The starting design was a 126-residue nanobody set against the largely helical small ribosomal subunit protein bS20 from an Acidobacteriota bacterium. All structures and binding outcomes here are predictions, with no experimental affinities behind them.

Target: MANIKSAAKKARRDVKARLRNRGSRSSLKTQLKSFDALILSGNRAEALKLLPAIFGLVDRAQKTGLIHKNAANRKKSRLSIKVKKLK

Starting nanobody: DVQLVESGGGLVQAGGSLRVSCAASGRSIDSLTMGWFRQAPGKEREFVAAISSSGGSTYYADSVKGRFTISRDSAKNTVYLQMNSLKPEDTAVYYCAAYLSFDLFSDDEDEFKQYWGQGTQVTVSS

Computed backbone of the complex, before any changes:
Amino acid sequence: MANIKSAAKKARRDVKARLRNRGSRSSLKTQLKSFDALILSGNRAEALKLLPAIFGLVDRAQKTGLIHKNAANRKKSRLSIKVKKLK
Amino acid sequence: DVQLVESGGGLVQAGGSLRVSCAASGRSIDSLTMGWFRQAPGKEREFVAAISSSGGSTYYADSVKGRFTISRDSAKNTVYLQMNSLKPEDTAVYYCAAYLSFDLFSDDEDEFKQYWGQGTQVTVSS
């Protein structure tokens, strides 16, 4: 017995899984790991280089309904603040 | 929320080895990007090494590459720094650091908050 809510939930879960798998199996996965390390080490210049790609991921997740606009805006704000505080 | 406790510091002769440990509590290290910094007297704190939350990627400052190895043990919720071929210039207080790793789907207010331990003294005598 399939209904619209059940099918929609599965579709959202599948998109989420594909986004995670793409990140874990592509150069973007490498960039995300590098971003975390650059943040920890304080390398502002290199972190700034990766920031647009990371914003793209957040925007894509918002566009596909995986996170709400307000959550996406908060995440981008936290990312920007963290990179701005690097020395 | 996250507490970090370093241990294993001490006095060691140049050329010797020492392992320092950082036990984390409050969160699993599987969700944390962790690393080591050090601060010698009169100098700014400097990056030493980092390890990803998955443990698959490690990063080192040029000054320690080939001599230091960062590792972790998820069962003990602990990160280690193995320091070999120690030099007097490695003398410093070694600090453990952590922050919540980037998660595209998380809306955790503590994301990117950075946590520090109290430090452990490593002294390398000539």

With residues numbered sequentially along each chain, the binder's T33, Y59 and framework F37 and F47 lay along the target helix spanning S34 to S41. CDR3 made most of the other contacts: F102 and L104 met hydrophobic side chains, while D107 and E111 formed salt bridges among the target's R74, K75 and R78. Each round mutated the running best.

Carrying S54N/F112D, the binder formed a stronger predicted interaction than the starting design, and both mutations were kept. In CDR2, N54 settled against the target's K33, which serine had only grazed. In CDR3, F112 had rested on the target's R78, L79 and K82, whereas aspartate formed a salt bridge with R78. An acid suits this basic helix, though either mutation could explain the gain.

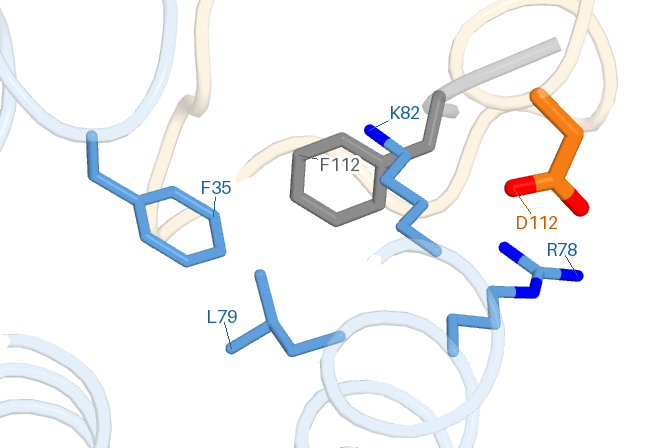
F112D beside target R78, L79 and K82, with the old side chain gray, the new one orange and target residues blue. In every panel, a dashed line is a polar contact in that particular model; the discussion ignores those that don't recur across predictions.

As for G35V/L104E, the binder ended up with far worse predicted binding and no reliable placement. G35 in CDR1 had skimmed the target's L40, and L104 had nestled against its L57, V58 and A61. Burying a charge there would probably be costly, and valine may not fit in glycine's space.

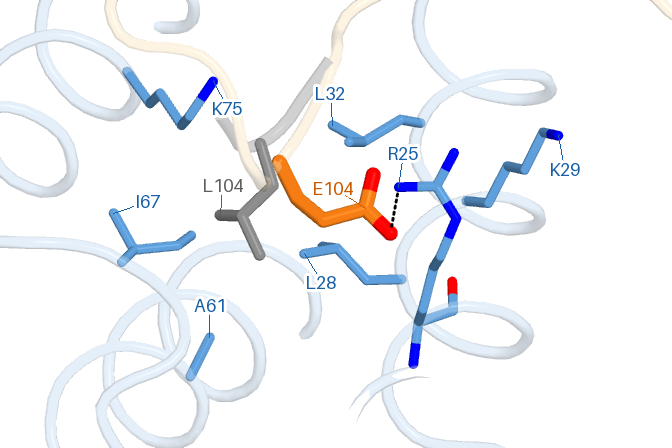
L104E with target L32, A61, I67 and K75.

The CDR2 pair S53R/Y59N fell far short of the running best in the prediction, leaving the complex unresolved. S53 had hydrogen-bonded to the target's K33, and Y59 had covered its A37 and L38. Arginine might repel the lysine, while asparagine offers little to a hydrophobic patch.

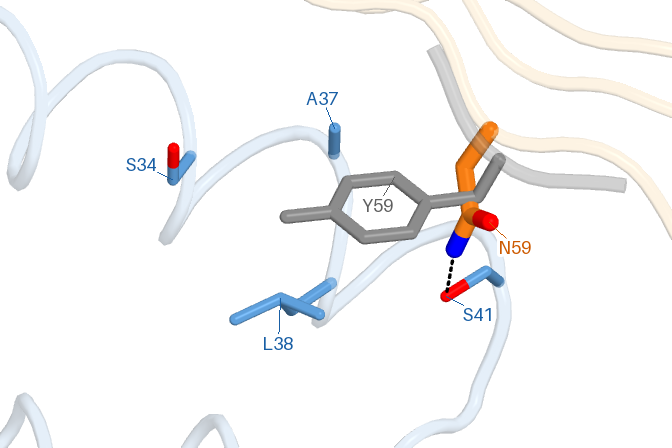
Y59N near target S34, A37, L38 and S41.

Next came G35T/S101D, computed to be far worse, with no dependable binding position. The binder's G35 had only brushed the target's L40, and its S101 the target's K33 and D36. Threonine adds bulk, and aspartate might repel D36, but the effects could not be separated.

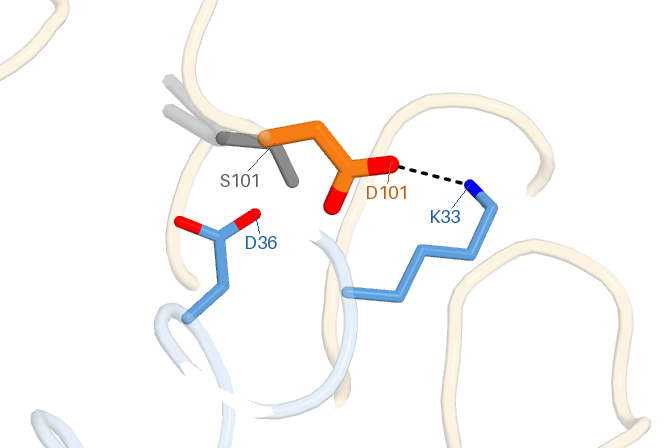
S101D beside target K33 and D36.

Compared with the running best, Y59L/E111W produced tighter predicted binding and was carried forward. Leucine preserved the tyrosine's contacts with the target's A37 and L38. Tryptophan gave up E111's salt bridge to the target's K75 and lay against R78 and I81, keeping a backbone hydrogen bond to K82. The binder's D112 also lost its bridge to R78. Arginine's long side chain can support an aromatic ring, which may have helped offset those losses.

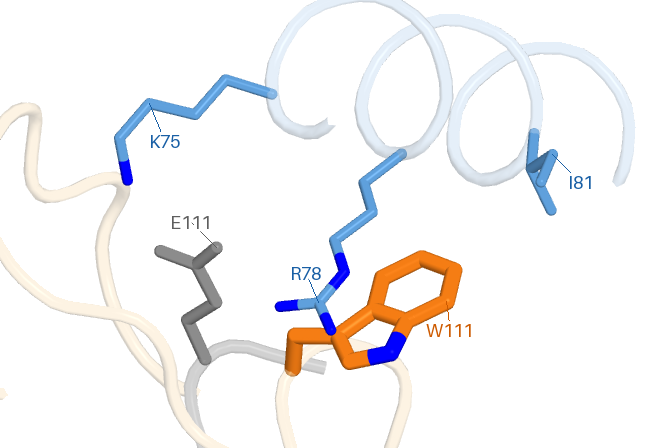
E111W with target K75, R78 and I81.

In simulations of the complex, A97G/L104V bound far less favorably than the running best and could not be positioned with confidence. In CDR3, A97 had scarcely reached the target's L40, while L104 had contacted its V58, A61 and I67. Valine may be too short for that patch, or glycine may have loosened the loop's base.

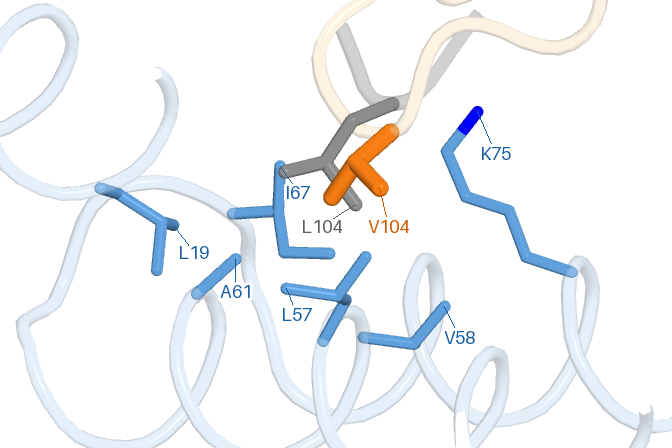
L104V among target L57, V58, A61 and I67.

With Y99R, the modelled interaction grew stronger, giving a new running best. This CDR3 tyrosine had hydrogen-bonded to the target's D36 and touched I39, L40 and K82. Arginine retained only the I39 and L40 contacts, and the binder's Q114 gained a hydrogen bond to L40's backbone. Elsewhere, the binder's D107 lost a salt bridge to K75 and W111 its backbone bond to K82. The contacts do not readily explain the improvement.

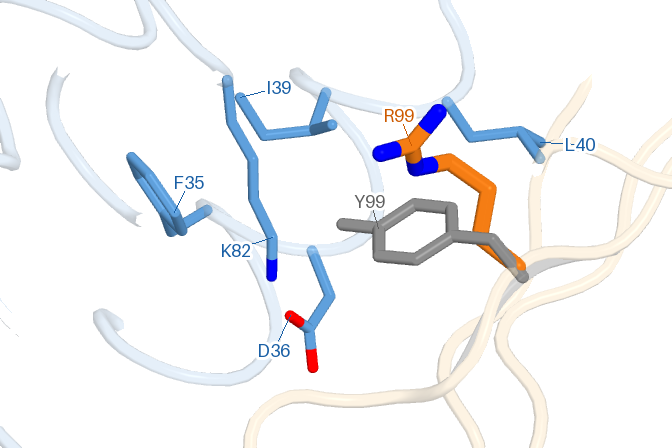
Y99R near target D36, I39, L40 and K82.

G35S/S52T left the binder with far worse expected binding and no trustworthy pose. Its G35 had been just within reach of the target's L40, and S52 in CDR2 had leaned on the target's K33. Both additions are small, suggesting that at least one site has little spare room.

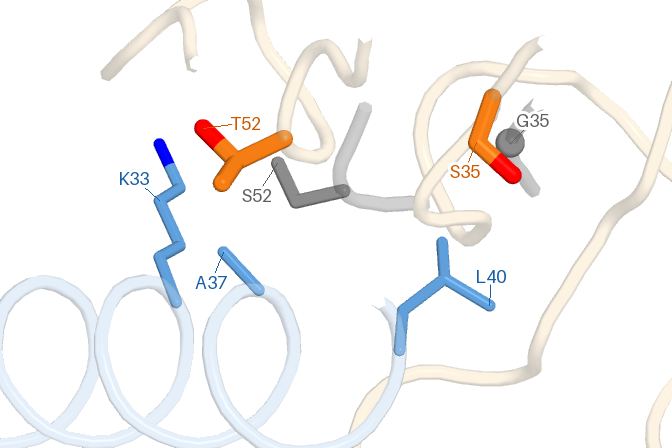
G35S/S52T with target K33, A37 and L40.

F105D underperformed the running best in the prediction. The CDR3 phenylalanine had rested against the target's R12, V15 and I67, whereas aspartate only grazed K16, L66, I67 and K75. The binder's D112 also lost the salt bridge it had by then formed with K85. Despite the basic neighbors, this site seemed to favor a large nonpolar surface.

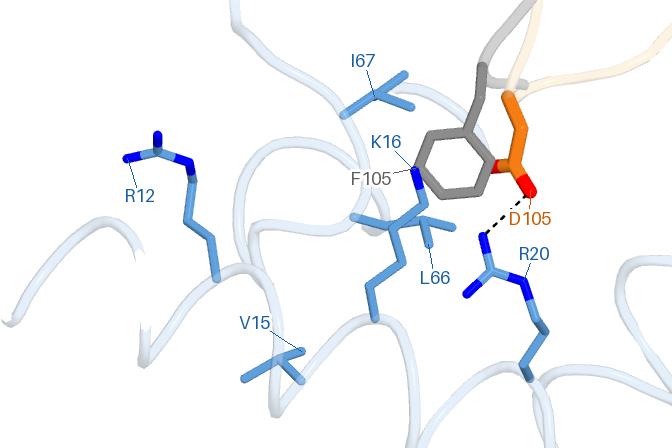
F105D near target R12, V15, K16 and I67.

For G35M/D112Y, the computed result was far worse, with no credible arrangement of the complex. Methionine put a long side chain where the binder's G35 had skimmed the target's L40, and tyrosine removed the charge that paired with its K85. Every G35 replacement tried fared this way, hinting at a need for glycine, though each came with a second mutation.

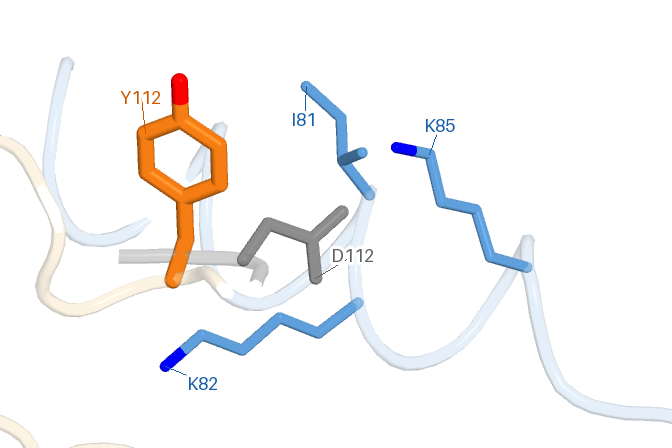
D112Y, laid onto the earlier design's pose, with target I81, K82 and K85.

M34S/A50Y produced far looser predicted binding than the running best. Position 34 in CDR1 stayed marginal to the interface, while tyrosine in CDR2 extended A50's contact with the target's A37 to L40. However, the binder's S52 and S53 lost the target's K33, and its T33 lost D36. The ring may have wedged the surfaces apart, or losing the normally buried methionine may have unsettled the loops.

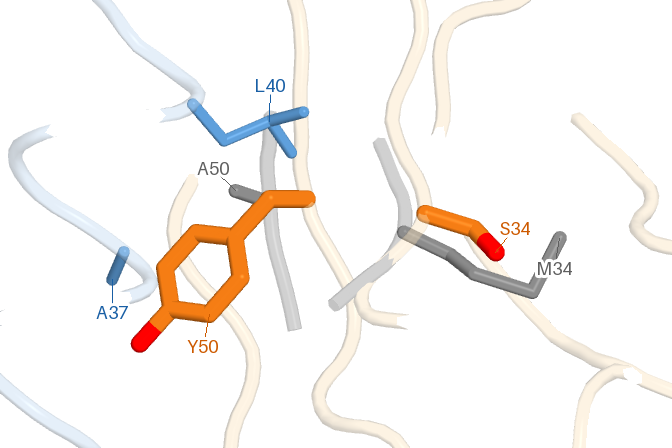
M34S/A50Y beside target A37 and L40.

In simulations, the L104F variant bound about as favorably as the running best, which stayed in place. Phenylalanine kept leucine's contacts with the target's V58 and A61, reached L57 and gained a backbone hydrogen bond to K75. The patch apparently accepted a larger hydrophobic residue without rewarding it.

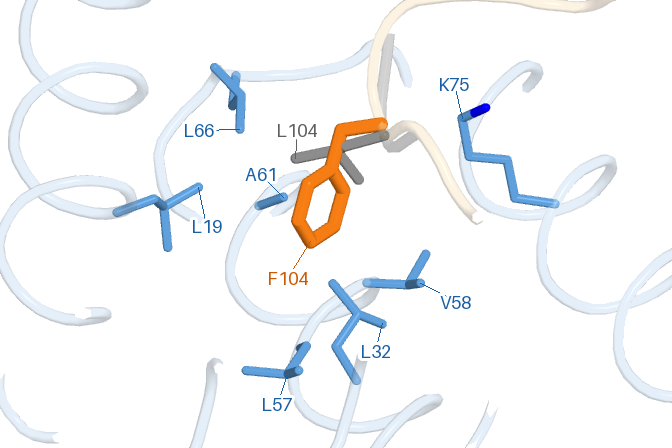
L104F among target L57, V58, A61 and K75.

Carrying S52T/S53T, the binder made a far weaker predicted interaction. T52 still touched the target's K33, but T53 lost serine's hydrogen bond to it. The binder's S57, A50 and F37 also lost contacts along that helix. The extra methyl groups may have disturbed a close fit, consistent with the earlier pair containing S52T.

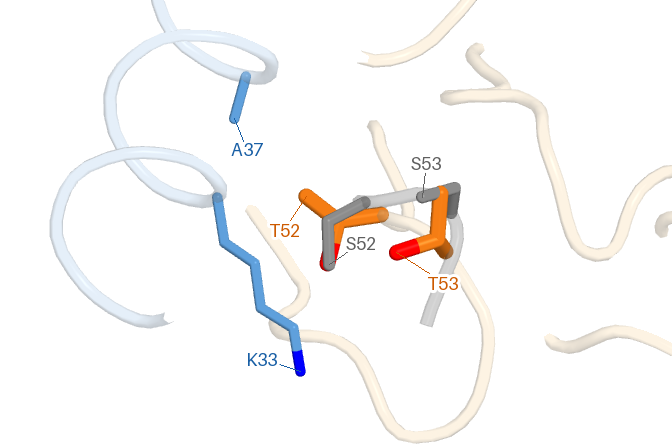
S52T/S53T with target K33 and A37.

As for D112W, predicted binding was worse. Tryptophan exchanged the salt bridge to the target's K85 for contacts with R78, L79 and K82, while the binder's W111 lost R78 and I81. The neighboring rings may have competed for space, and the result fits a preference for aspartate over the aromatics tried here.

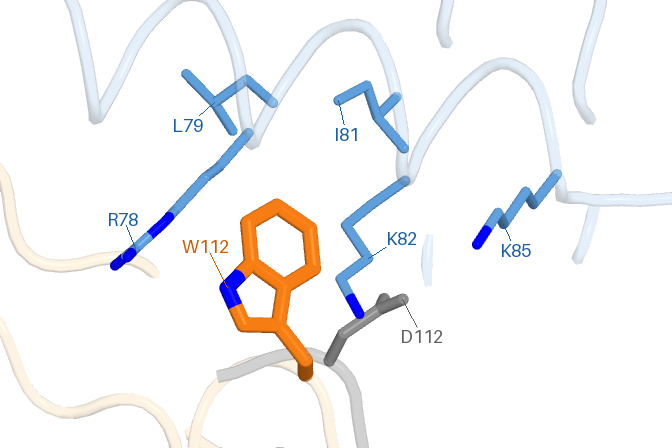
D112W near target R78, L79, K82 and K85.

F105E also trailed the running best in the calculation. Glutamate formed a salt bridge with the target's R25 but abandoned phenylalanine's contacts with R12, V15 and I67, and the binder's L104 lost the target's A61. As with aspartate, charge seemed a poor substitute for the ring.

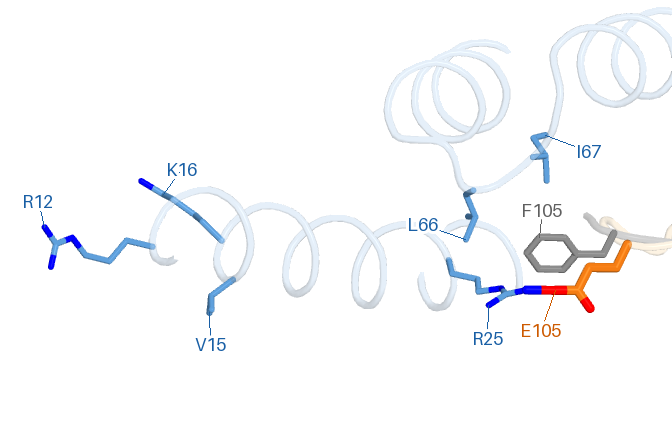
F105E with target R12, V15, R25 and I67.

The modelled outcome for A98T/F105Y was far worse than the running best. Position 98 in CDR3 barely reached the target's L40 before or after. Tyrosine touched the target's L66 and I67 but no longer R12 or V15, and the bridge from the binder's D112 to K85 disappeared. The hydroxyl may have displaced the ring, or threonine may have shifted the loop's base.

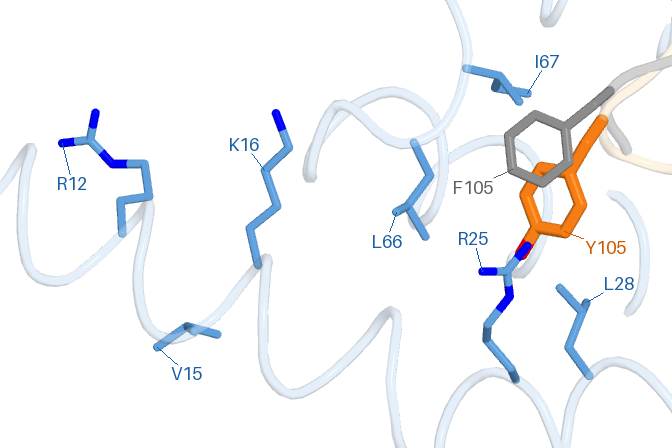
F105Y near target R12, V15, L66 and I67.

The best design overall came from round seven and carried S54N/Y59L/Y99R/E111W/F112D. It was predicted to bind far better than the start, with a confidently modelled interface.

Final nanobody: DVQLVESGGGLVQAGGSLRVSCAASGRSIDSLTMGWFRQAPGKEREFVAAISSNGGSTLYADSVKGRFTISRDSAKNTVYLQMNSLKPEDTAVYYCAARLSFDLFSDDEDWDKQYWGQGTQVTVSS

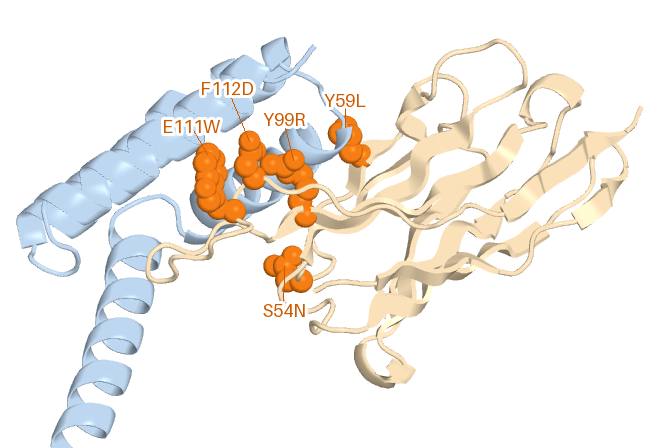
The final complex, with the target pale blue, the binder pale orange and side chains that differ from the start as orange spheres.

The predictions favor a binder that combines hydrophobic contacts with well-placed acids. In CDR3, that means F102 against the target's L32 and L79, leucine or phenylalanine at 104 against V58 and A61, and phenylalanine at 105 against R12, V15 and I67. Along the basic helix, the best design paired D107 with the target's R74 and R78 and D112 with K85, with W111 resting on R78, I81 and K82. On the other helix, it set small polar CDR2 residues around the target's K33, leucine at 59 over A37 and L38, and arginine, favored over tyrosine, at 99 against I39 and L40.

The predictions argue against acids at binder position 105 and tryptophan at 112. Less certainly, because these mutations came in pairs, they also discourage a charged or shorter side chain at 104 and added bulk at 35, 50, 52 or 53.